The target is an ATP-dependent protease from Verrucomicrobiota.

Target sequence: MSGIHIPELCGAILLPDTVLFPHGALPLHIFEDRYREMLEDALESDCMICVGTLLEEESNNYAQCVNPIGTVGLIRTSREMEDGRSNLVLHGVYRVRFSAWPGGKNYPYAHIVPMSADPFPSDKGPAMAKKLRGKVNEVLTVFPEEVKREINLVLDRAQCEPAILADAISQQFVQDPEVRLQLLGEPAIDARYEILFRYLTQIRENWQQN

Starting binder: MSKKFNREKKKILYSILKEALAEAFEESEDEEEAEELGEIFEILVIRSPDEFADYIDENEGKLEELIEKLLR

Co-folded model of the target and the binder:
């Protein structure tokens, strides 16, 4: 089956409060020596690096301190400064499981496997997407027109696929790190929609009480 | 403008501005434009959402400036 090739082994940048979703764009500033090396290696190969979320203070036992689900991303733009730091944009491609951390690099290096998706989404998916988009519109009412316009452009591009829409909303609106990880690790698209709908309803209600 | 948003709204704006920055950075066509966007990287990307909210609270007018610069 054709698709985007992902490597069996991939470097991972480990961040405490950051989750990248598929189709999301994540700007990164690379300054640590190990991550500069990781970037150089990636640019000479598949241009791919993973984002892994730290669950606790980093240790050499990555299986314990890194969330088992992360995202492999594609480096779309990378610019190196004269002092060796870089700014880059990483685009999320697939959810992955970190199945092993074999070592052998000066940076976190993982064996990755694409995360299994539910083989059959609900036939109510289009109706659920419409309801979710409506709840997003309610949340958007508190923001300036420029912000609303930007979000609608992103969501219009995502609306063609229920799974893509859910990930776009997760990337933009979900600020609770535990909820972001819950959404990242949830294989069932229907469950992602339920989590998102509940989350957006709660934050809207909180704003109305204040 | 920043005074009218609670912390959660500021954190949502942070996510939106980061994605807009990513898009602008990818679309930049020359080194001068990319360097100007690089200054914004240092404001947005090196901060957590909570740190961004604090930064906006401490720097009156900065949120409006970022919105104007990144969202068109």

Every structure and binding outcome here came from computation, not from experiment.

The first mutant carried A22→W and V45→W, and its predicted interaction with the target suffered badly. Both tryptophans kept the old partners: target A25 and V89 for position 22 in helix 1, and target P27, L28 and H29 for position 45 in helix 2. Nearby, binder F25 lost target N87, and binder E26 lost its packing against V89 and H91. The bulky rings probably crowded a snug surface.

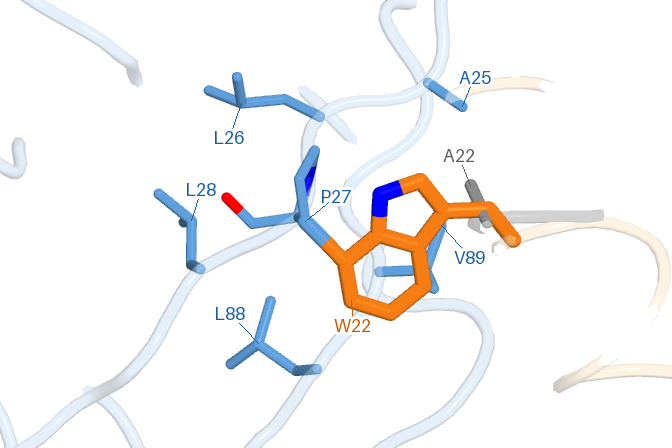
A22→W near target A25, P27 and V89, with the old side chain gray, the new one orange and target residues blue. Dashes in these pictures mark polar contacts in a single prediction; a bond that most other predictions lack is treated as absent in the text.

Computationally, the binder carrying K18→I and E31→D bound comparably to the parent, still the starting design. Isoleucine lay against target P27 as lysine had, suggesting that this contact needed no charge. In helix 2, E31 had only grazed target R79, and the shorter aspartate had no steady partner.

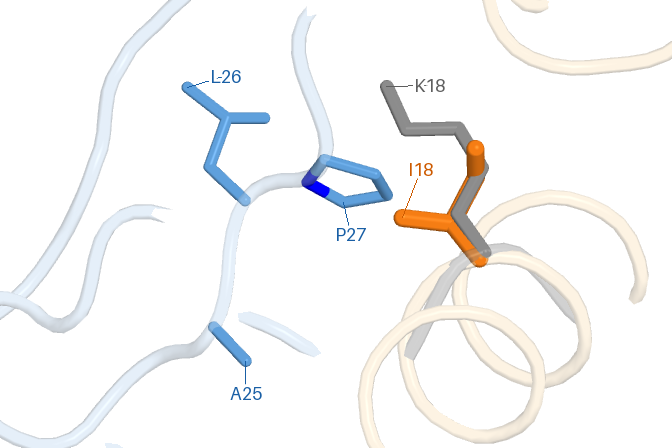
K18→I beside target A25, L26 and P27.

In this binder, A20→K with S28→W reduced predicted binding. The helix 1 lysine formed a salt bridge with target E150, which alanine had hardly reached, while loop position 28 remained at the fringe of target R79. Elsewhere, binder L13 lost target F143 and binder E19 stopped packing against target A25. An exposed salt bridge may be poor compensation for disturbed packing.

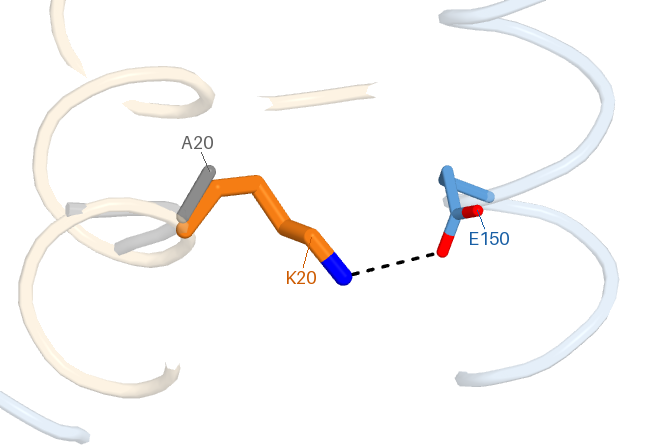
A20→K beside target E150.

The modelled interaction suffered heavily with S15→V, E26→R and F41→E. Valine, lacking a hydroxyl, gave up serine's hydrogen bond to target Q175. Arginine lost the hold that E26 had on target V89 and H91. In helix 2, glutamate abandoned the ring's contacts with target P27 and L28 and only brushed N87. A charge suits that nonpolar patch poorly, though any of these losses could have contributed.

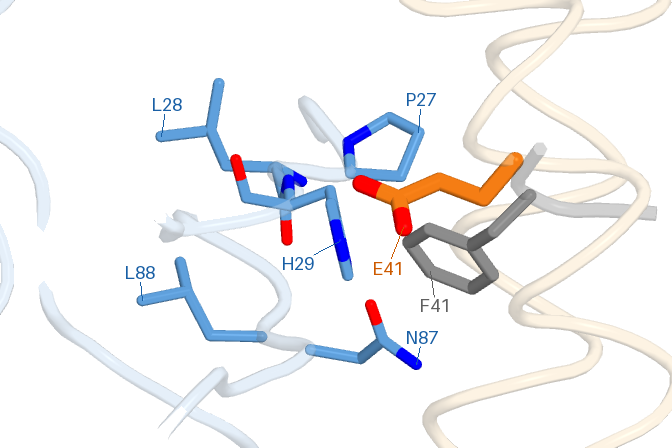
F41→E near target P27, L28 and N87.

A mutant with E26→Q, A34→T and I46→L was computed to bind much like the parent. Glutamine kept target V89 and traded the hydrogen bond to H91 for contact with R76, so that bond seemed dispensable. The modest helix 2 changes preserved their partners, target R79 for position 34 and H29 for position 46.

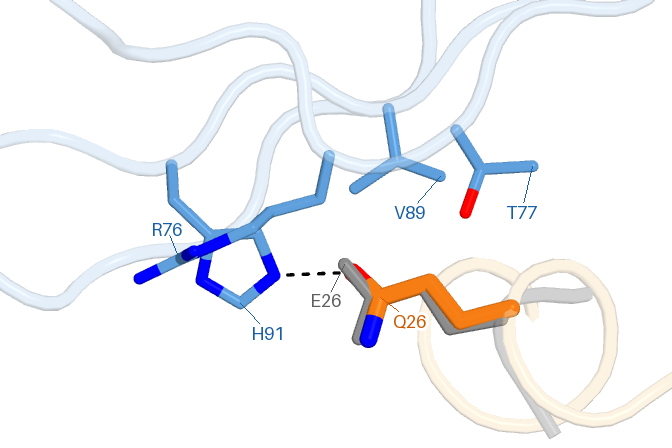
E26→Q among target R76, T77, V89 and H91.

Together, E23→K, E26→Y and E42→F weakened predicted binding. Binder E23 had sat near target E150 while forming a salt bridge with R157, and lysine engaged neither. Tyrosine shifted from target V89 and H91 to R76 and T77. Phenylalanine replaced a salt bridge to target R85 with packing against H29, M81 and R85. The new aromatic contacts apparently did not make up for what was lost.

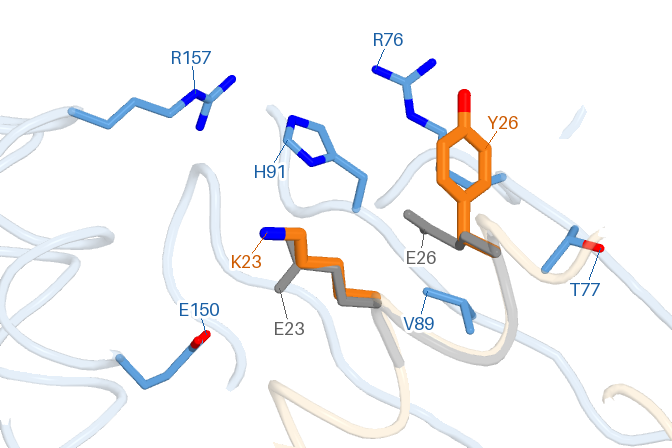
E26→Y and E23→K with target R76, T77, V89, H91, E150 and R157.

With K18→Q, L21→I and L71→R, the predicted interaction deteriorated sharply. Glutamine still met target P27, but isoleucine at 21 lost it, perhaps because it branches closer to the backbone than leucine. Near the binder's C-terminus, L71 had covered target E146, V147 and E150. Arginine formed a salt bridge with E146 but left the other two. Lost hydrophobic contact at either site could explain the drop.

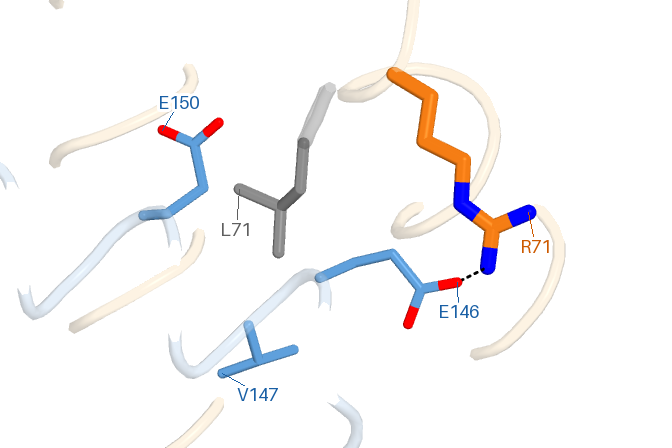
L71→R beside target E146, V147 and E150.

The binder carrying I16→L and R72→L was modelled as binding on a par with the parent. Leucine 16 retained target V147 and I151 and added E150, while the terminal leucine settled against target E146, where arginine had only skimmed R149. Helix 1 gained and lost other contacts, with no net advantage.

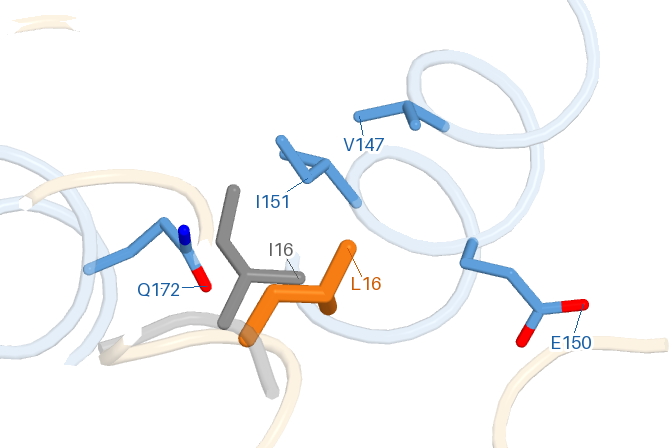
I16→L among target V147, E150, I151 and Q172.

Likewise, E19→Q with F41→L left predicted binding essentially unchanged. Glutamine preserved glutamate's hydrogen bonds to target Q172 and the A25 backbone, which an amide can make without a charge. Leucine kept target P27 and N87 and exchanged L28 for H29. Position 41 thus seemed to accept a nonpolar side chain without a ring.

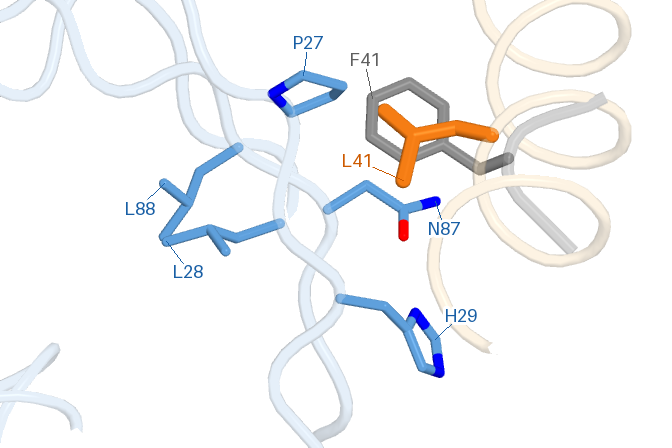
F41→L near target P27, L28, H29 and N87.

The computed interaction suffered when I16→L was paired with L21→Q. Leucine 16 made the same contacts as in its earlier, neutral pairing, but glutamine 21 scarcely reached target P27. That points to L21→Q as the likelier cause, and to leucine as a good fit against the nonpolar proline ring.

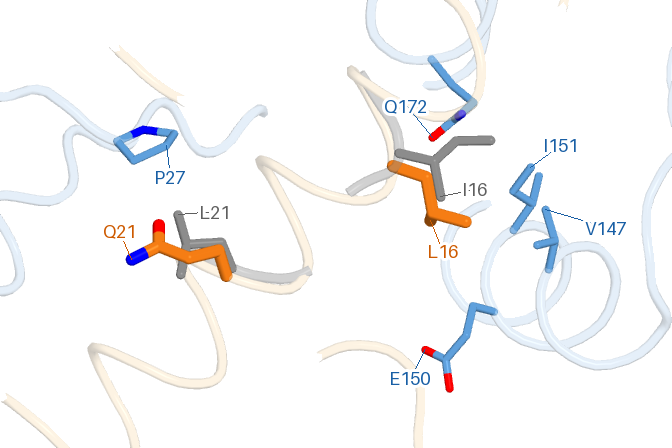
I16→L and L21→Q with target P27, V147, E150 and I151.

Computationally, the binder carrying K18→Q and G38→Y bound more favorably than the parent. Glutamine maintained the contact with target P27. In helix 2, glycine had hardly approached target N87, whereas tyrosine lay against both N87 and M81. Binder F25 also gained target L88, although binder E23 lost its salt bridge to R157. Filling the space beside glycine is a plausible explanation, but neither mutation was tested alone. This mutant became the parent.

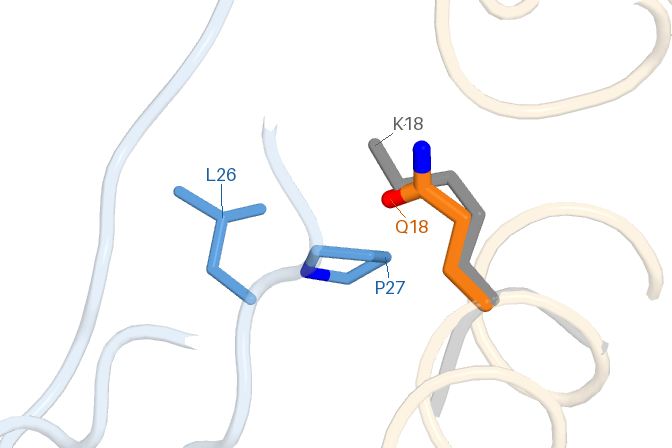
K18→Q beside target L26 and P27.

In the new parent, F5→V with A22→D lowered predicted binding. The N-terminal loop's phenylalanine had rested on target F143 and P144; valine met W207 instead, and binder M1 lost P144 too. Aspartate put a charge against nonpolar target A25 and V89, where shedding water is likely costly, and binder L21 slipped off target P27.

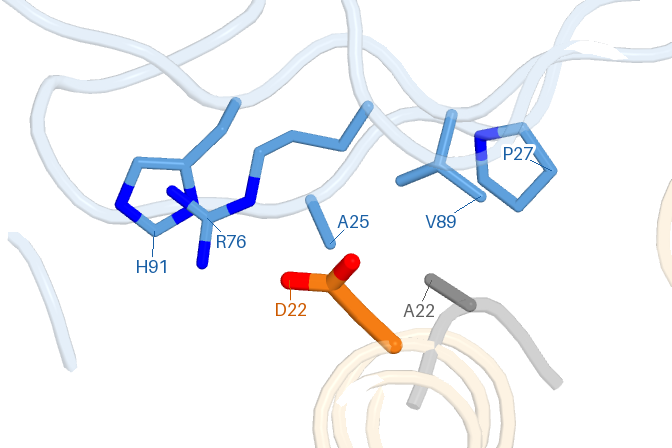
A22→D near target A25, P27, V89 and H91.

The modelled interaction also weakened with Q18→A, E19→S and F25→A. Alanine 18 still touched target P27, and serine kept the hydrogen bond to Q172 but not the one to the A25 backbone. The biggest change was at 25, where phenylalanine had spanned target T77, R79, N87, L88 and V89. Alanine made only glancing contact there, probably leaving that strand surface uncovered.

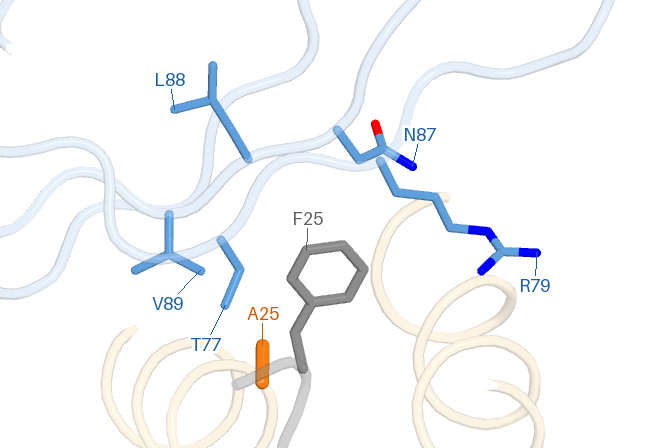
F25→A over target T77, R79, N87, L88 and V89.

The mutant with K9→Q, K11→M and E19→R, all in helix 1, was predicted to bind better than the parent. Glutamine kept target V142, F143 and W207, and methionine kept Q175, each without lysine's charge. Arginine exchanged glutamate's hydrogen bonds for packing against target V154 and Q172, despite approaching the like-charged R157. Binder E8 gained a hydrogen bond to target W207, and binder I12 regained Q175. Removing a charge beside hydrophobic residues may have helped, though no mutation can take sole credit. All three were carried forward in the new parent.

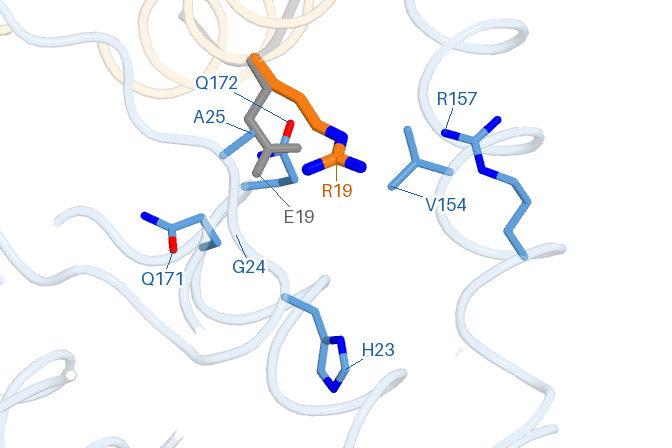
E19→R near target A25, V154, R157 and Q172.

In this binder, I12→M, F25→A and V45→M reduced predicted binding. Methionine 12 added target V139 and I203 to isoleucine's partners, F143, F173, Q175 and W207. However, alanine again vacated the surface that F25 had covered, methionine 45 kept target P27 but lost L28 and H29, and binder I46 also lost H29. Those losses plausibly outweighed any benefit from the longer reach at 12.

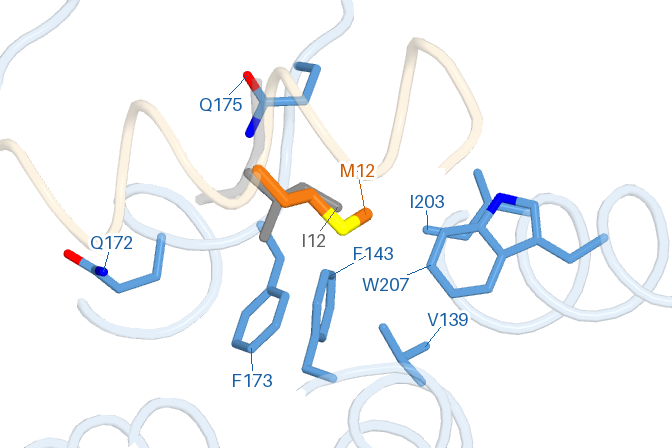
I12→M among target V139, F143, F173, I203 and W207.

The computed interaction suffered with Q9→R, I12→M and R19→M. Arginine restored a charge beside target V142, F143 and W207. Methionine 12 gained target V139 but lost Q175, and methionine 19 added E150 to V154 and Q172. Binder E8 lost hydrogen bonds to target Y199 and W207. The cause is uncertain, but the charge at 9 and flexible methionine replacing branched isoleucine are both candidates.

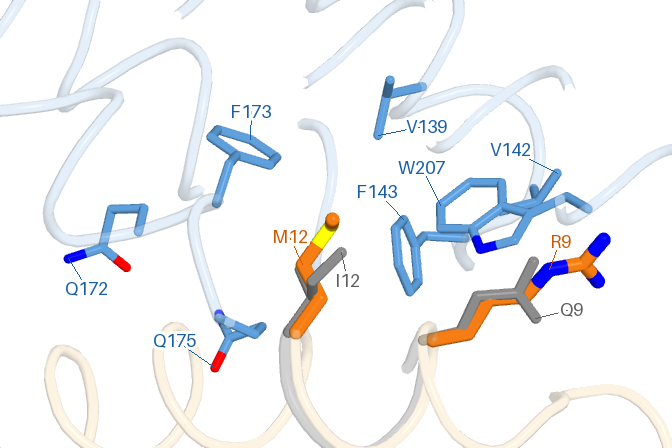
I12→M and Q9→R with target V139, V142, F143, F173 and W207.

Computationally, the binder carrying M11→F, Y38→F and L71→F bound about as well as the parent. Phenylalanine 11 kept target Q175. Phenylalanine 38 kept M81 and N87 and added R79, suggesting that tyrosine's hydroxyl was not essential. Phenylalanine 71 covered target E146, V147 and E150 just as leucine had. The parent was retained.

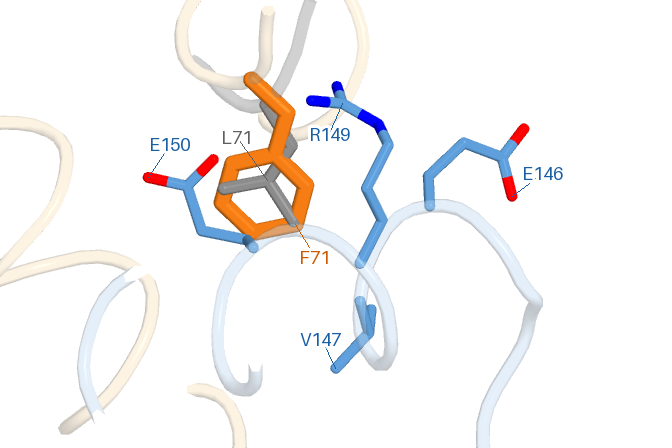
L71→F beside target E146, V147 and E150.

The best design overall carried K9→Q, K11→M, K18→Q, E19→R and G38→Y, and was predicted to bind better than the start.

Final binder: MSKKFNREQKMILYSILQRALAEAFEESEDEEEAEELYEIFEILVIRSPDEFADYIDENEGKLEELIEKLLR

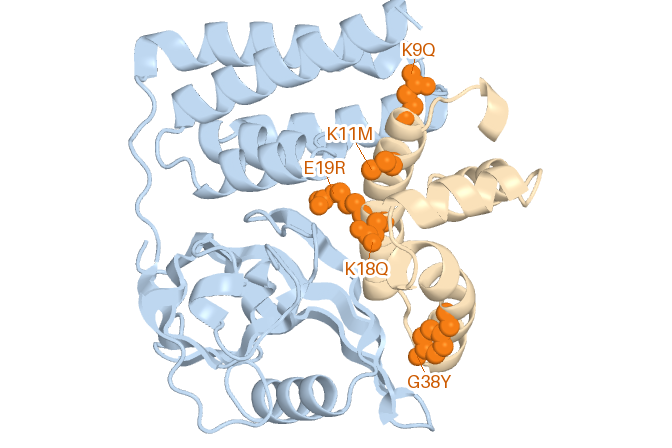
The final complex, with the target pale blue, the binder pale orange and side chains that differ from the start as orange spheres.

The predictions favored nonpolar coverage of two target regions, though mutations always came in groups, so each preference is an inference. On the target's strands, they favored binder L21 against P27, a small A22 against A25 and V89, and the F25 ring across T77, R79 and N87 to V89. Helix 2 did best with an aromatic at 38 by target M81, phenylalanine or leucine at 41, and a compact V45.

On the target's helical side, the predictions favored binder F5 and I12 around F143, an uncharged residue at 9, serine at 15 to hydrogen-bond with Q175, isoleucine or leucine at 16 against I151, and leucine or phenylalanine at 71 over V147. Binder position 19 accepted glutamate, glutamine or arginine beside target Q172, and positions 11 and 18 were also permissive.

The changes to avoid, on these predictions, were tryptophans at 22 and 45, charges at 22, 41 or 71, and stripping the rings from 5 or 25. Neither mutant that gained a salt bridge while losing hydrophobic packing was predicted to bind as well as its parent.